# Mutating a nanobody against a grass yippee-like protein

The nanobody in this study covered a surface made mostly of loops, with short pieces of helix and strand, on a yippee-like protein from the grass family (Poaceae). The patch ran from an extended segment near the target's N-terminus across a mixture of hydrophobic, polar and acidic side chains. All structures and binding outcomes described here were computed, and none was measured.

Target sequence: MGRLFLVTLPPTGDIIYRCKHCDTHLAYATDIISKTFRCKHGKAYLFDNIVNVNVGDKDDRMMTTGLHTVCDIFCVACGSILGWKYLAAFDKSQKYKEGKFILER

Starting nanobody: QVQLVESGGGLVQAGGSLRLSCGASGTTFSLMYHGWYRQASGKQRELVASIDPSGRTTYADSVKGRFTISRDNAKNTVYLQMNSLKPEDTAVYYCKASEIVSGTLDRYWGQGTQVTVSS

The two are predicted to dock like this:
Amino acid sequence: MGRLFLVTLPPTGDIIYRCKHCDTHLAYATDIISKTFRCKHGKAYLFDNIVNVNVGDKDDRMMTTGLHTVCDIFCVACGSILGWKYLAAFDKSQKYKEGKFILER
Amino acid sequence: QVQLVESGGGLVQAGGSLRLSCGASGTTFSLMYHGWYRQASGKQRELVASIDPSGRTTYADSVKGRFTISRDNAKNTVYLQMNSLKPEDTAVYYCKASEIVSGTLDRYWGQGTQVTVSS
């Protein structure tokens, strides 16, 4: 078992989103940008900042809102897939997503 | 040790504009992530806008196109220009600075400034 460095999100009264498999801290609810996103399994939330994830390989995906370059993101502790990170959005109206993260519900 | 002080709030009519300022001390300002959050009475604090050390910005859907976050590293100040204000923008606005220190995400908050938008 390798050495794992996890970032702690201190309790402050804010809701903390965690990996549903291993409870690793992922994000504060106060960093949600939008709750109107979807993934193939249901609802997804767009976050400004998350912690404790590994970023996978780049992948170009055609989404309902156009072509995007994304990376899947995985929990650093358990390896569960959590969602994706937007690297590029090719439609001008979608550029606000670049650098931001989707966590699937 | 990090201190954030908001200013620029007040009462404004719908359609008007305000500029909020957040002065920072006790920190390496240019290396931190900054943001503006708001809390309306009885609601949870929510992200309005953020800016990273490289100047990349993010906006909540509800304010996109109307609000602009910016930073002035020489003055250790973060700004929120609020245009086309609506009554639903009424809230206490807080600035935030954040950084990871020794494996912990430290967040520093100002005391807040009230923005009230009348119809």
């Amino acid at each position: 078992m390798g050495r794992l460095f996890l970032v702690t999100l201190p309790p402050t009264g804010d809701i903390i989103y965690r990996c549903k498999h291993c409870d690793t801290h992922l994000a504060y609810a106060t960093d949600i940008i939008s709750k109107t996103f979807r993934c193939k399994h249901g609802k997804a939330y767009l976050f400004d900042n998350i912690v404790n994830v590994n970023v996978g390989d780049k992948d170009d995906r055609m989404m309902t809102t156009g072509l995007h370059t994304v990376c899947d993101i995985f929990c650093v502790a358990c390896g569960s897939i959590l969602g994706w990170k937007y690297l590029a959005a090719f439609d001008k109206s979608q550029k606000y997503k670049e650098g931001k993260f989707i966590l699937e519900r | 040790q990090v201190q954030l002080v908001e200013s620029g709030g007040g009462l404004v009519q719908a359609g008007g504009s305000l500029r909020l300022s957040c002065g920072a001390s006790g920190t390496t300002f240019s290396l931190m992530y900054h943001g503006w959050y708001r809390q309306a009475s009885g609601k949870q604090r929510e992200l309005v806008a953020s800016i990273d050390p490289s100047g990349r910005t993010t906006y909540a859907d509800s304010v996109k196109g109307r609000f602009t976050i910016s930073r002035d590293n020489a003055k250790n100040t973060v700004y929120l220009q609020m245009n086309s204000l609506k009554p639903e923008d009424t809230a206490v606005y807080y600035c935030k600075a954040s950084e990871i220190v020794s494996g912990t995400l430290d967040r520093y908050w100002g005391q807040g400034t009230q923005v009230t938008v009348s119809s």

Residues are numbered sequentially along each chain, not by an antibody scheme. Every mutation was in the nanobody, and each mutant was built from and compared with the reference, the best design up to that point.

## S50R+T58Y

In CDR2, Ser50 hydrogen-bonded to target Asp48. Thr58 lay against target Ile33, Asp48 and Lys100, hydrogen-bonding to the last two. Computed binding went down when both were replaced, and the mutant had no reliable pose. Two large side chains may have crowded this spot, though their effects could not be separated.

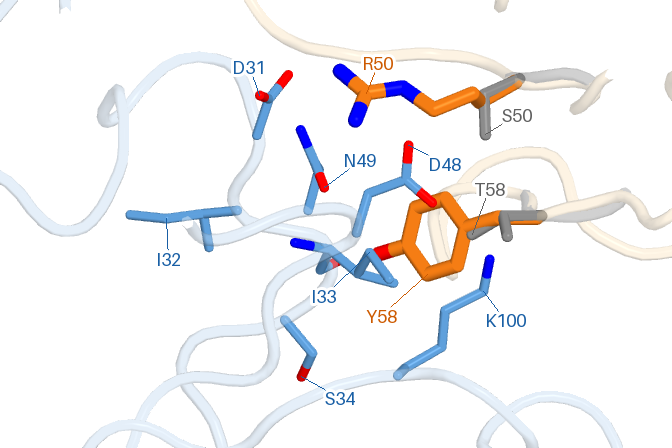
S50R+T58Y laid onto the reference pose near target Ile33, Asp48 and Lys100, with old side chains gray, new ones orange and target residues blue. Throughout, dashed lines are the polar contacts of just the one model drawn; the text follows the consensus of the predictions, so the two can differ.

## I100V

Ile100 of CDR3 rested against target Val7. Shortening it to valine lowered computed binding and left the docking uncertain. The missing carbon may have been needed for hydrophobic contact.

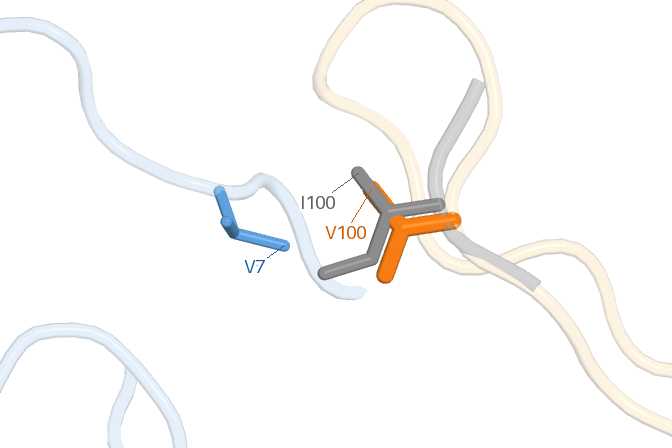
I100V beside target Val7.

## T58A

This mutation removed the Thr58 hydroxyl, which bonded to target Asp48 and Lys100. Computed binding went up, and the mutant became the reference. Ala58 still touched target Ile33 and Lys100, but both hydrogen bonds were gone, as was one from nanobody Arg107 to target Thr30. Those losses do not explain a gain; perhaps a smaller side chain simply fitted better.

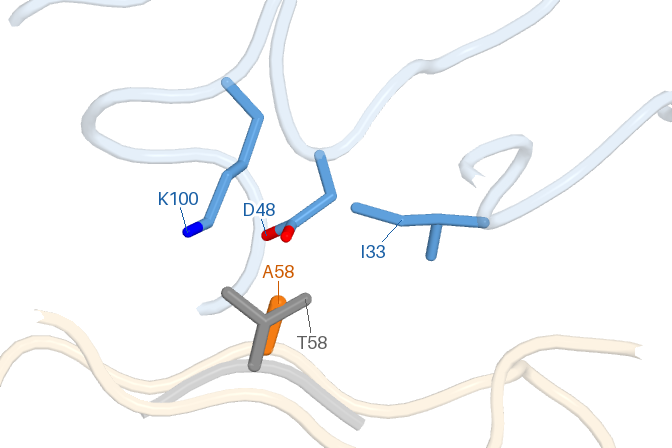
T58A with target Ile33, Asp48 and Lys100.

## R107M

Arg107 of CDR3 formed a salt bridge with target Asp14, hydrogen-bonded to Thr12 and leaned on Tyr28. With methionine there, computed binding fell sharply, and no dependable pose emerged. Methionine is long but uncharged, so it probably could not replace arginine's polar interactions.

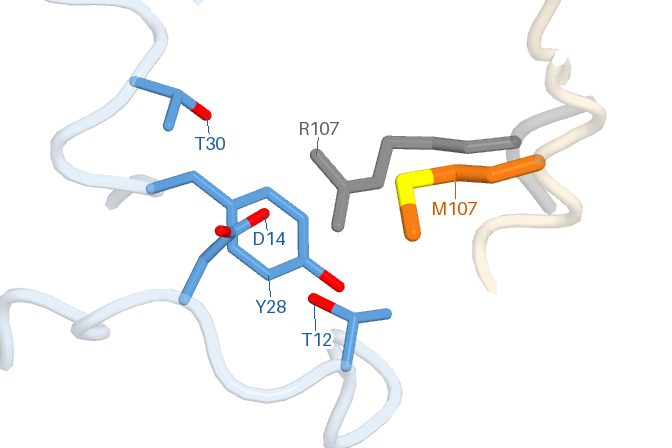
R107M among target Thr12, Asp14, Tyr28 and Thr30.

## L105Y

Leu105 of CDR3 paired its backbone with that of target Thr8, while its side chain met target Leu9 and Tyr28. Tyrosine raised computed binding and was carried forward. It kept those contacts and added a hydrogen bond to target Asp31. Elsewhere, nanobody Leu47 reached target Ile33, and Arg107 regained its bond to target Thr30. A ring tipped with a hydroxyl seemed to suit a hydrophobic site with an acidic edge.

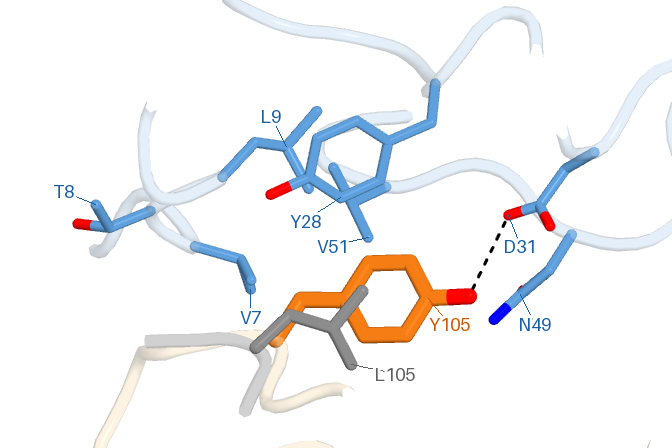
L105Y with target Thr8, Leu9, Tyr28 and Asp31.

## K96I+Y105E

Two CDR3 residues converged on target Asp31, Lys96 through a salt bridge and Tyr105 through its hydroxyl. Replacing both sent computed binding far down, with no trustworthy pose. The pair removed a positive charge and a ring while bringing a negative charge near Asp31, and any of these could have mattered.

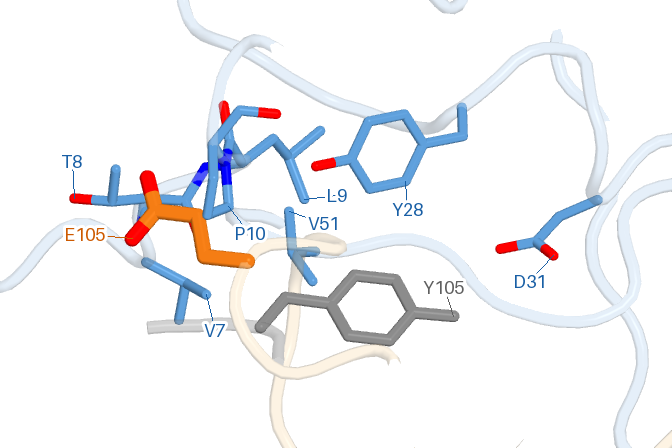
Y105E laid onto the reference pose near target Leu9, Tyr28 and Asp31.

## Y105T

Here threonine alone replaced the tyrosine that contacted target Leu9, Tyr28 and Asp31. The drop in computed binding was large, and the nanobody could not be placed with confidence. Threonine has a hydroxyl, but was probably too short to reach Asp31 or fill the space that leucine and tyrosine had occupied.

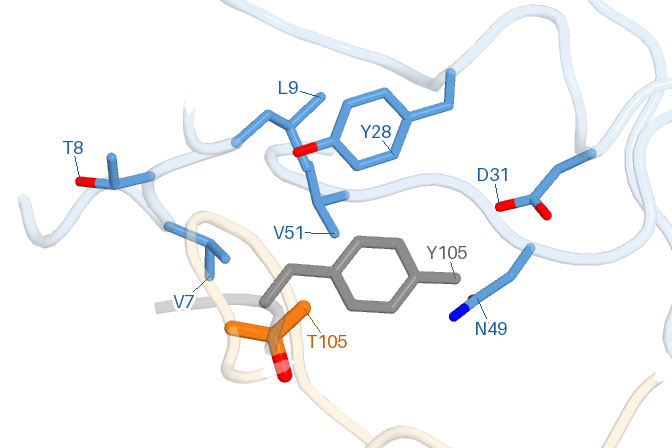
Y105T laid onto the reference pose near target Leu9, Tyr28 and Asp31.

## Y33S+G103K

Tyr33 of CDR1 had no persistent target contact, and Gly103 of CDR3 made a backbone hydrogen bond with target Thr8. Computed binding rose, so both mutations entered the reference. Ser33 likewise made no lasting contact, and Lys103 kept the backbone bond. The contacts neither explained the gain nor showed which mutation caused it.

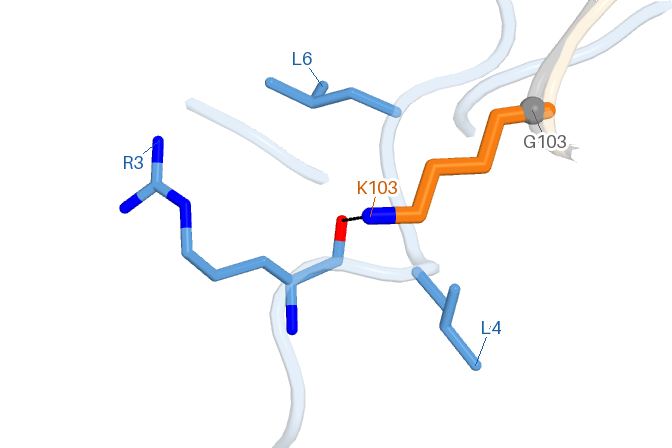
G103K near target Arg3, Leu4 and Leu6.

## R56Q

Arg56 of CDR2 lay against target Gly99. Glutamine left computed binding about level, and the reference kept arginine. Gln56 hydrogen-bonded to the backbone of target Glu98, suggesting that one modest contact had replaced another and that the charge was dispensable.

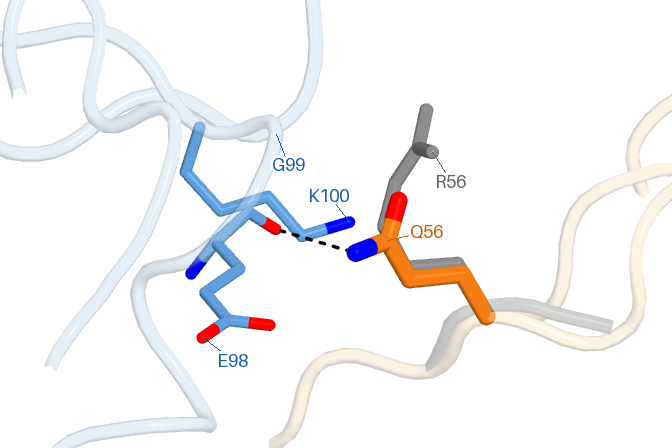
R56Q beside target Glu98, Gly99 and Lys100.

## R56K+R107K

Lysine replaced both Arg56, next to target Gly99, and Arg107, which engaged target Thr12, Asp14, Tyr28 and Thr30. Computed binding went steeply down, leaving no credible pose although both charges were preserved. Since position 56 had tolerated glutamine, position 107 was the likelier cause. Lysine lacks the flat guanidinium group that lets arginine bond to several partners at once.

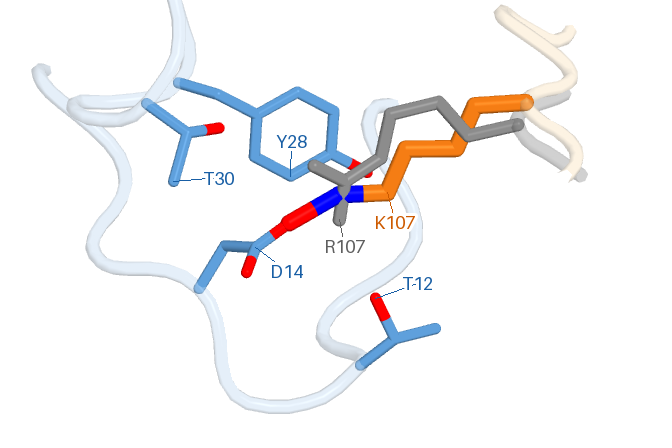
R107K among target Thr12, Asp14, Tyr28 and Thr30.

## Y105F+R107H

This mutant lacked the Tyr105 hydroxyl that bonded to target Asp31, and had histidine in place of the arginine paired with target Asp14. A large fall in computed binding followed, and the pose was unresolved. Histidine is shorter and mostly neutral, so that mutation might have been enough; the hydroxyl's own value remained unknown.

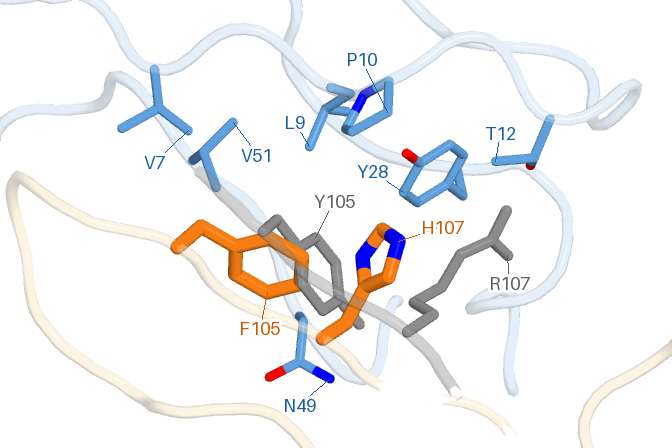
Y105F+R107H near target Leu9, Thr12 and Tyr28.

## A58R

Ala58 sat against target Ile33. Arginine there drove computed binding far down and gave no reliable docking. Together with the gain from trimming threonine, this suggested a tight space, and repulsion from target Lys100 may have contributed.

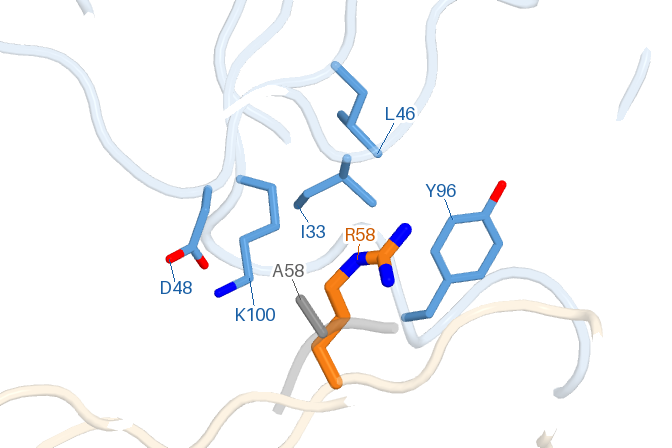
A58R near target Ile33, Asp48 and Lys100.

## S50Y

Ser50 still held its hydrogen bond to target Asp48. On mutation to tyrosine, computed binding dropped heavily, and no convincing pose remained. The ring probably could not fit where serine's short hydroxyl side chain did, consistent with the earlier mutant containing Arg50.

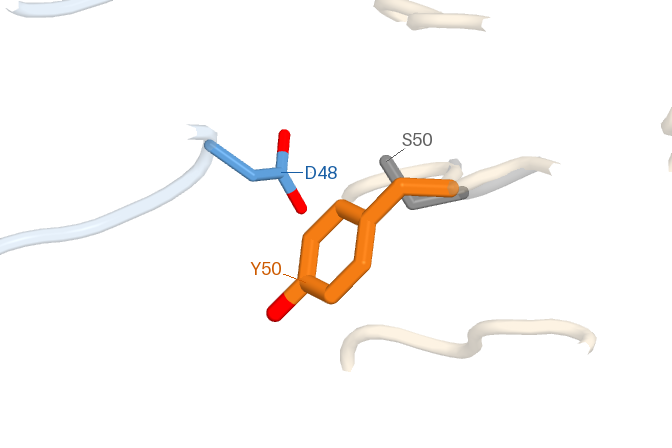
S50Y laid onto the reference pose beside target Asp48.

## V101T+K103R

In CDR3, Val101 had no stable target contact, and Lys103 bonded to target Thr8 through its backbone. Computed binding went up greatly, making this mutant the reference.

Thr101 only grazed target Val7. Arg103 lay against target Phe5, kept its backbone bond and added a second hydrogen bond to Thr8. Nanobody Thr104 left target Pro10 and bonded to the Thr8 backbone, while Ile100 shifted from target Val7 to Asn49 and Val51. Framework Tyr37 lost its bond to target Asp31. CDR3 appeared to have settled more snugly along the target's N-terminal segment, though neither mutation was tested alone.

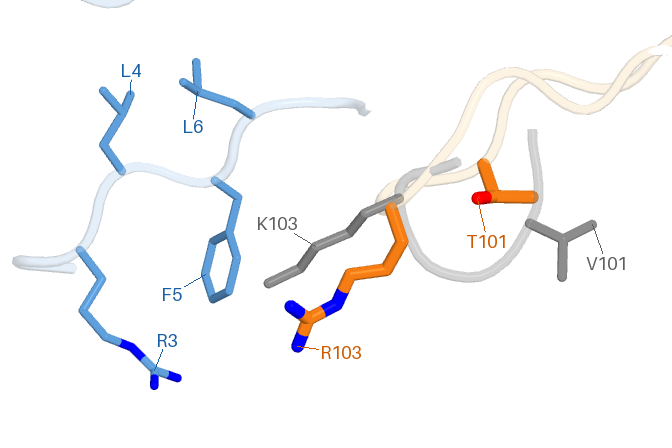
V101T+K103R near target Arg3, Leu4, Phe5 and Leu6.

## Y59M+R107S

Tyr59 of CDR2 just brushed target Ile33, whereas Arg107 held its network around target Asp14. This pair cut computed binding severely. Met59 remained marginal, and Ser107 made no lasting contact. Nanobody Arg45 took up a salt bridge with Asp14, but the Lys96 bridge to target Asp31 and the Arg103 backbone pairing with target Thr8 disappeared. Losing Arg107 was the probable cause, and a substitute salt bridge evidently did not compensate.

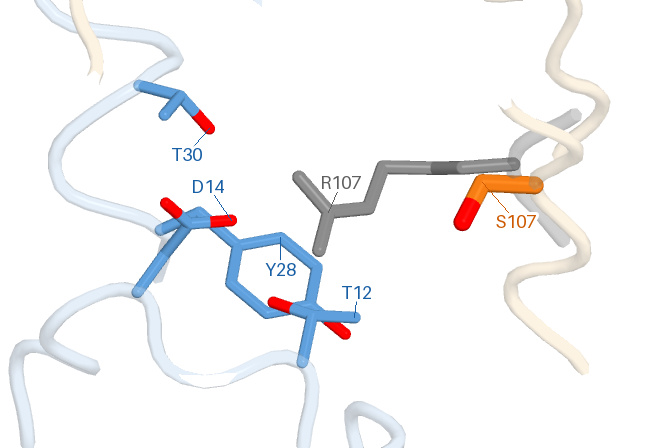
R107S among target Thr12, Asp14, Tyr28 and Thr30.

## I100V on the later reference

Ile100 now packed against target Asn49 and Val51. Valine brought computed binding far down in this setting. Val100 scarcely reached Asn49, and nanobody Arg103 and Thr104 each lost a hydrogen bond to target Thr8. Isoleucine's extra carbon may therefore have helped brace the whole loop.

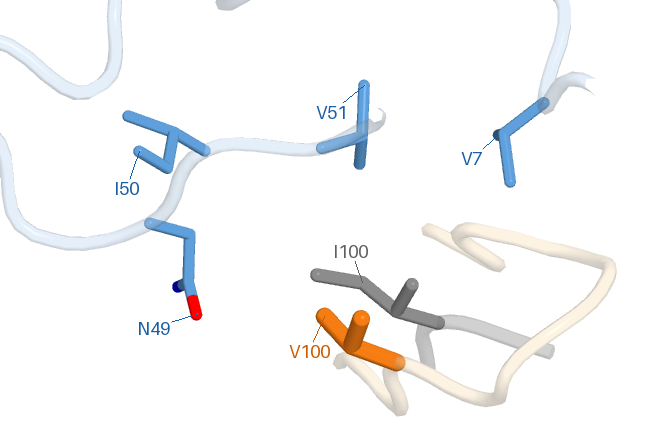
I100V near target Val7, Asn49 and Val51.

## Y59M+I100V

Tyr59, at the fringe of target Ile33, was replaced along with Ile100, which contacted target Asn49 and Val51. Computed binding ended far below that of the reference. Both new residues touched their neighbors only lightly. Nanobody Tyr105 gained contact with Val51, but Arg103 and Thr104 lost all their hydrogen bonds to target Thr8. I100V alone had caused a large fall, so Met59 offered no evident rescue.

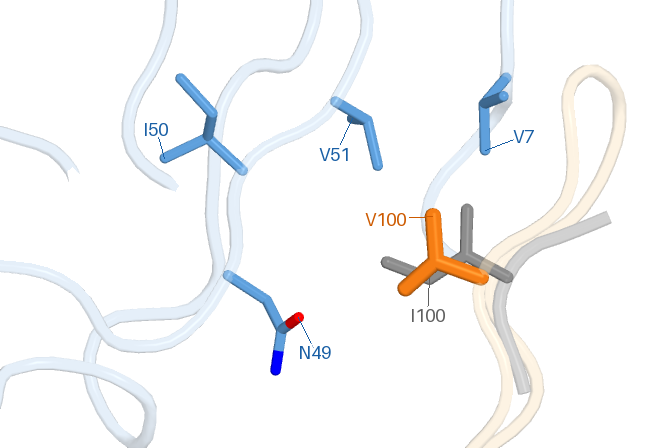
I100V, from the double mutant, near target Val7, Asn49 and Val51.

## The resulting design

The best design carried Y33S+T58A+V101T+G103R+L105Y relative to the start. Its computed binding was far higher, and its interface was modelled with confidence.

Final nanobody: QVQLVESGGGLVQAGGSLRLSCGASGTTFSLMSHGWYRQASGKQRELVASIDPSGRTAYADSVKGRFTISRDNAKNTVYLQMNSLKPEDTAVYYCKASEITSRTYDRYWGQGTQVTVSS

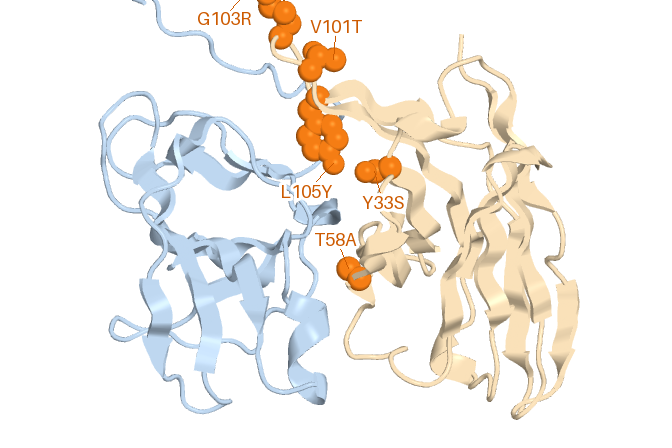
The final complex, with the target pale blue, the nanobody pale orange and side chains that differ from the start as orange spheres.

## What this target wants from a binder

The predictions favored an interface carried by CDR3, with the backbones of residues 103 and 105 paired to target Thr8. Position 107 called for arginine, to engage target Thr12, Asp14, Tyr28 and Thr30 together. Position 105 did best with tyrosine, packed against target Tyr28 and bonded to Asp31 and Asn49, while nanobody Lys96 supplied a salt bridge to the same aspartate. Isoleucine was preferred to valine at 100, against target Asn49 and Val51. Arginine at 103, beside target Phe5, was favored in combination with Thr101.

In CDR2, the predictions favored small side chains: serine at 50 for target Asp48 and alanine at 58 for target Ile33. Position 56 accepted arginine or glutamine. They argued against bulk at 50 or 58, short side chains at 100 or 105, and replacing Arg107, since every mutant that did so fared much worse, even one that kept the charge.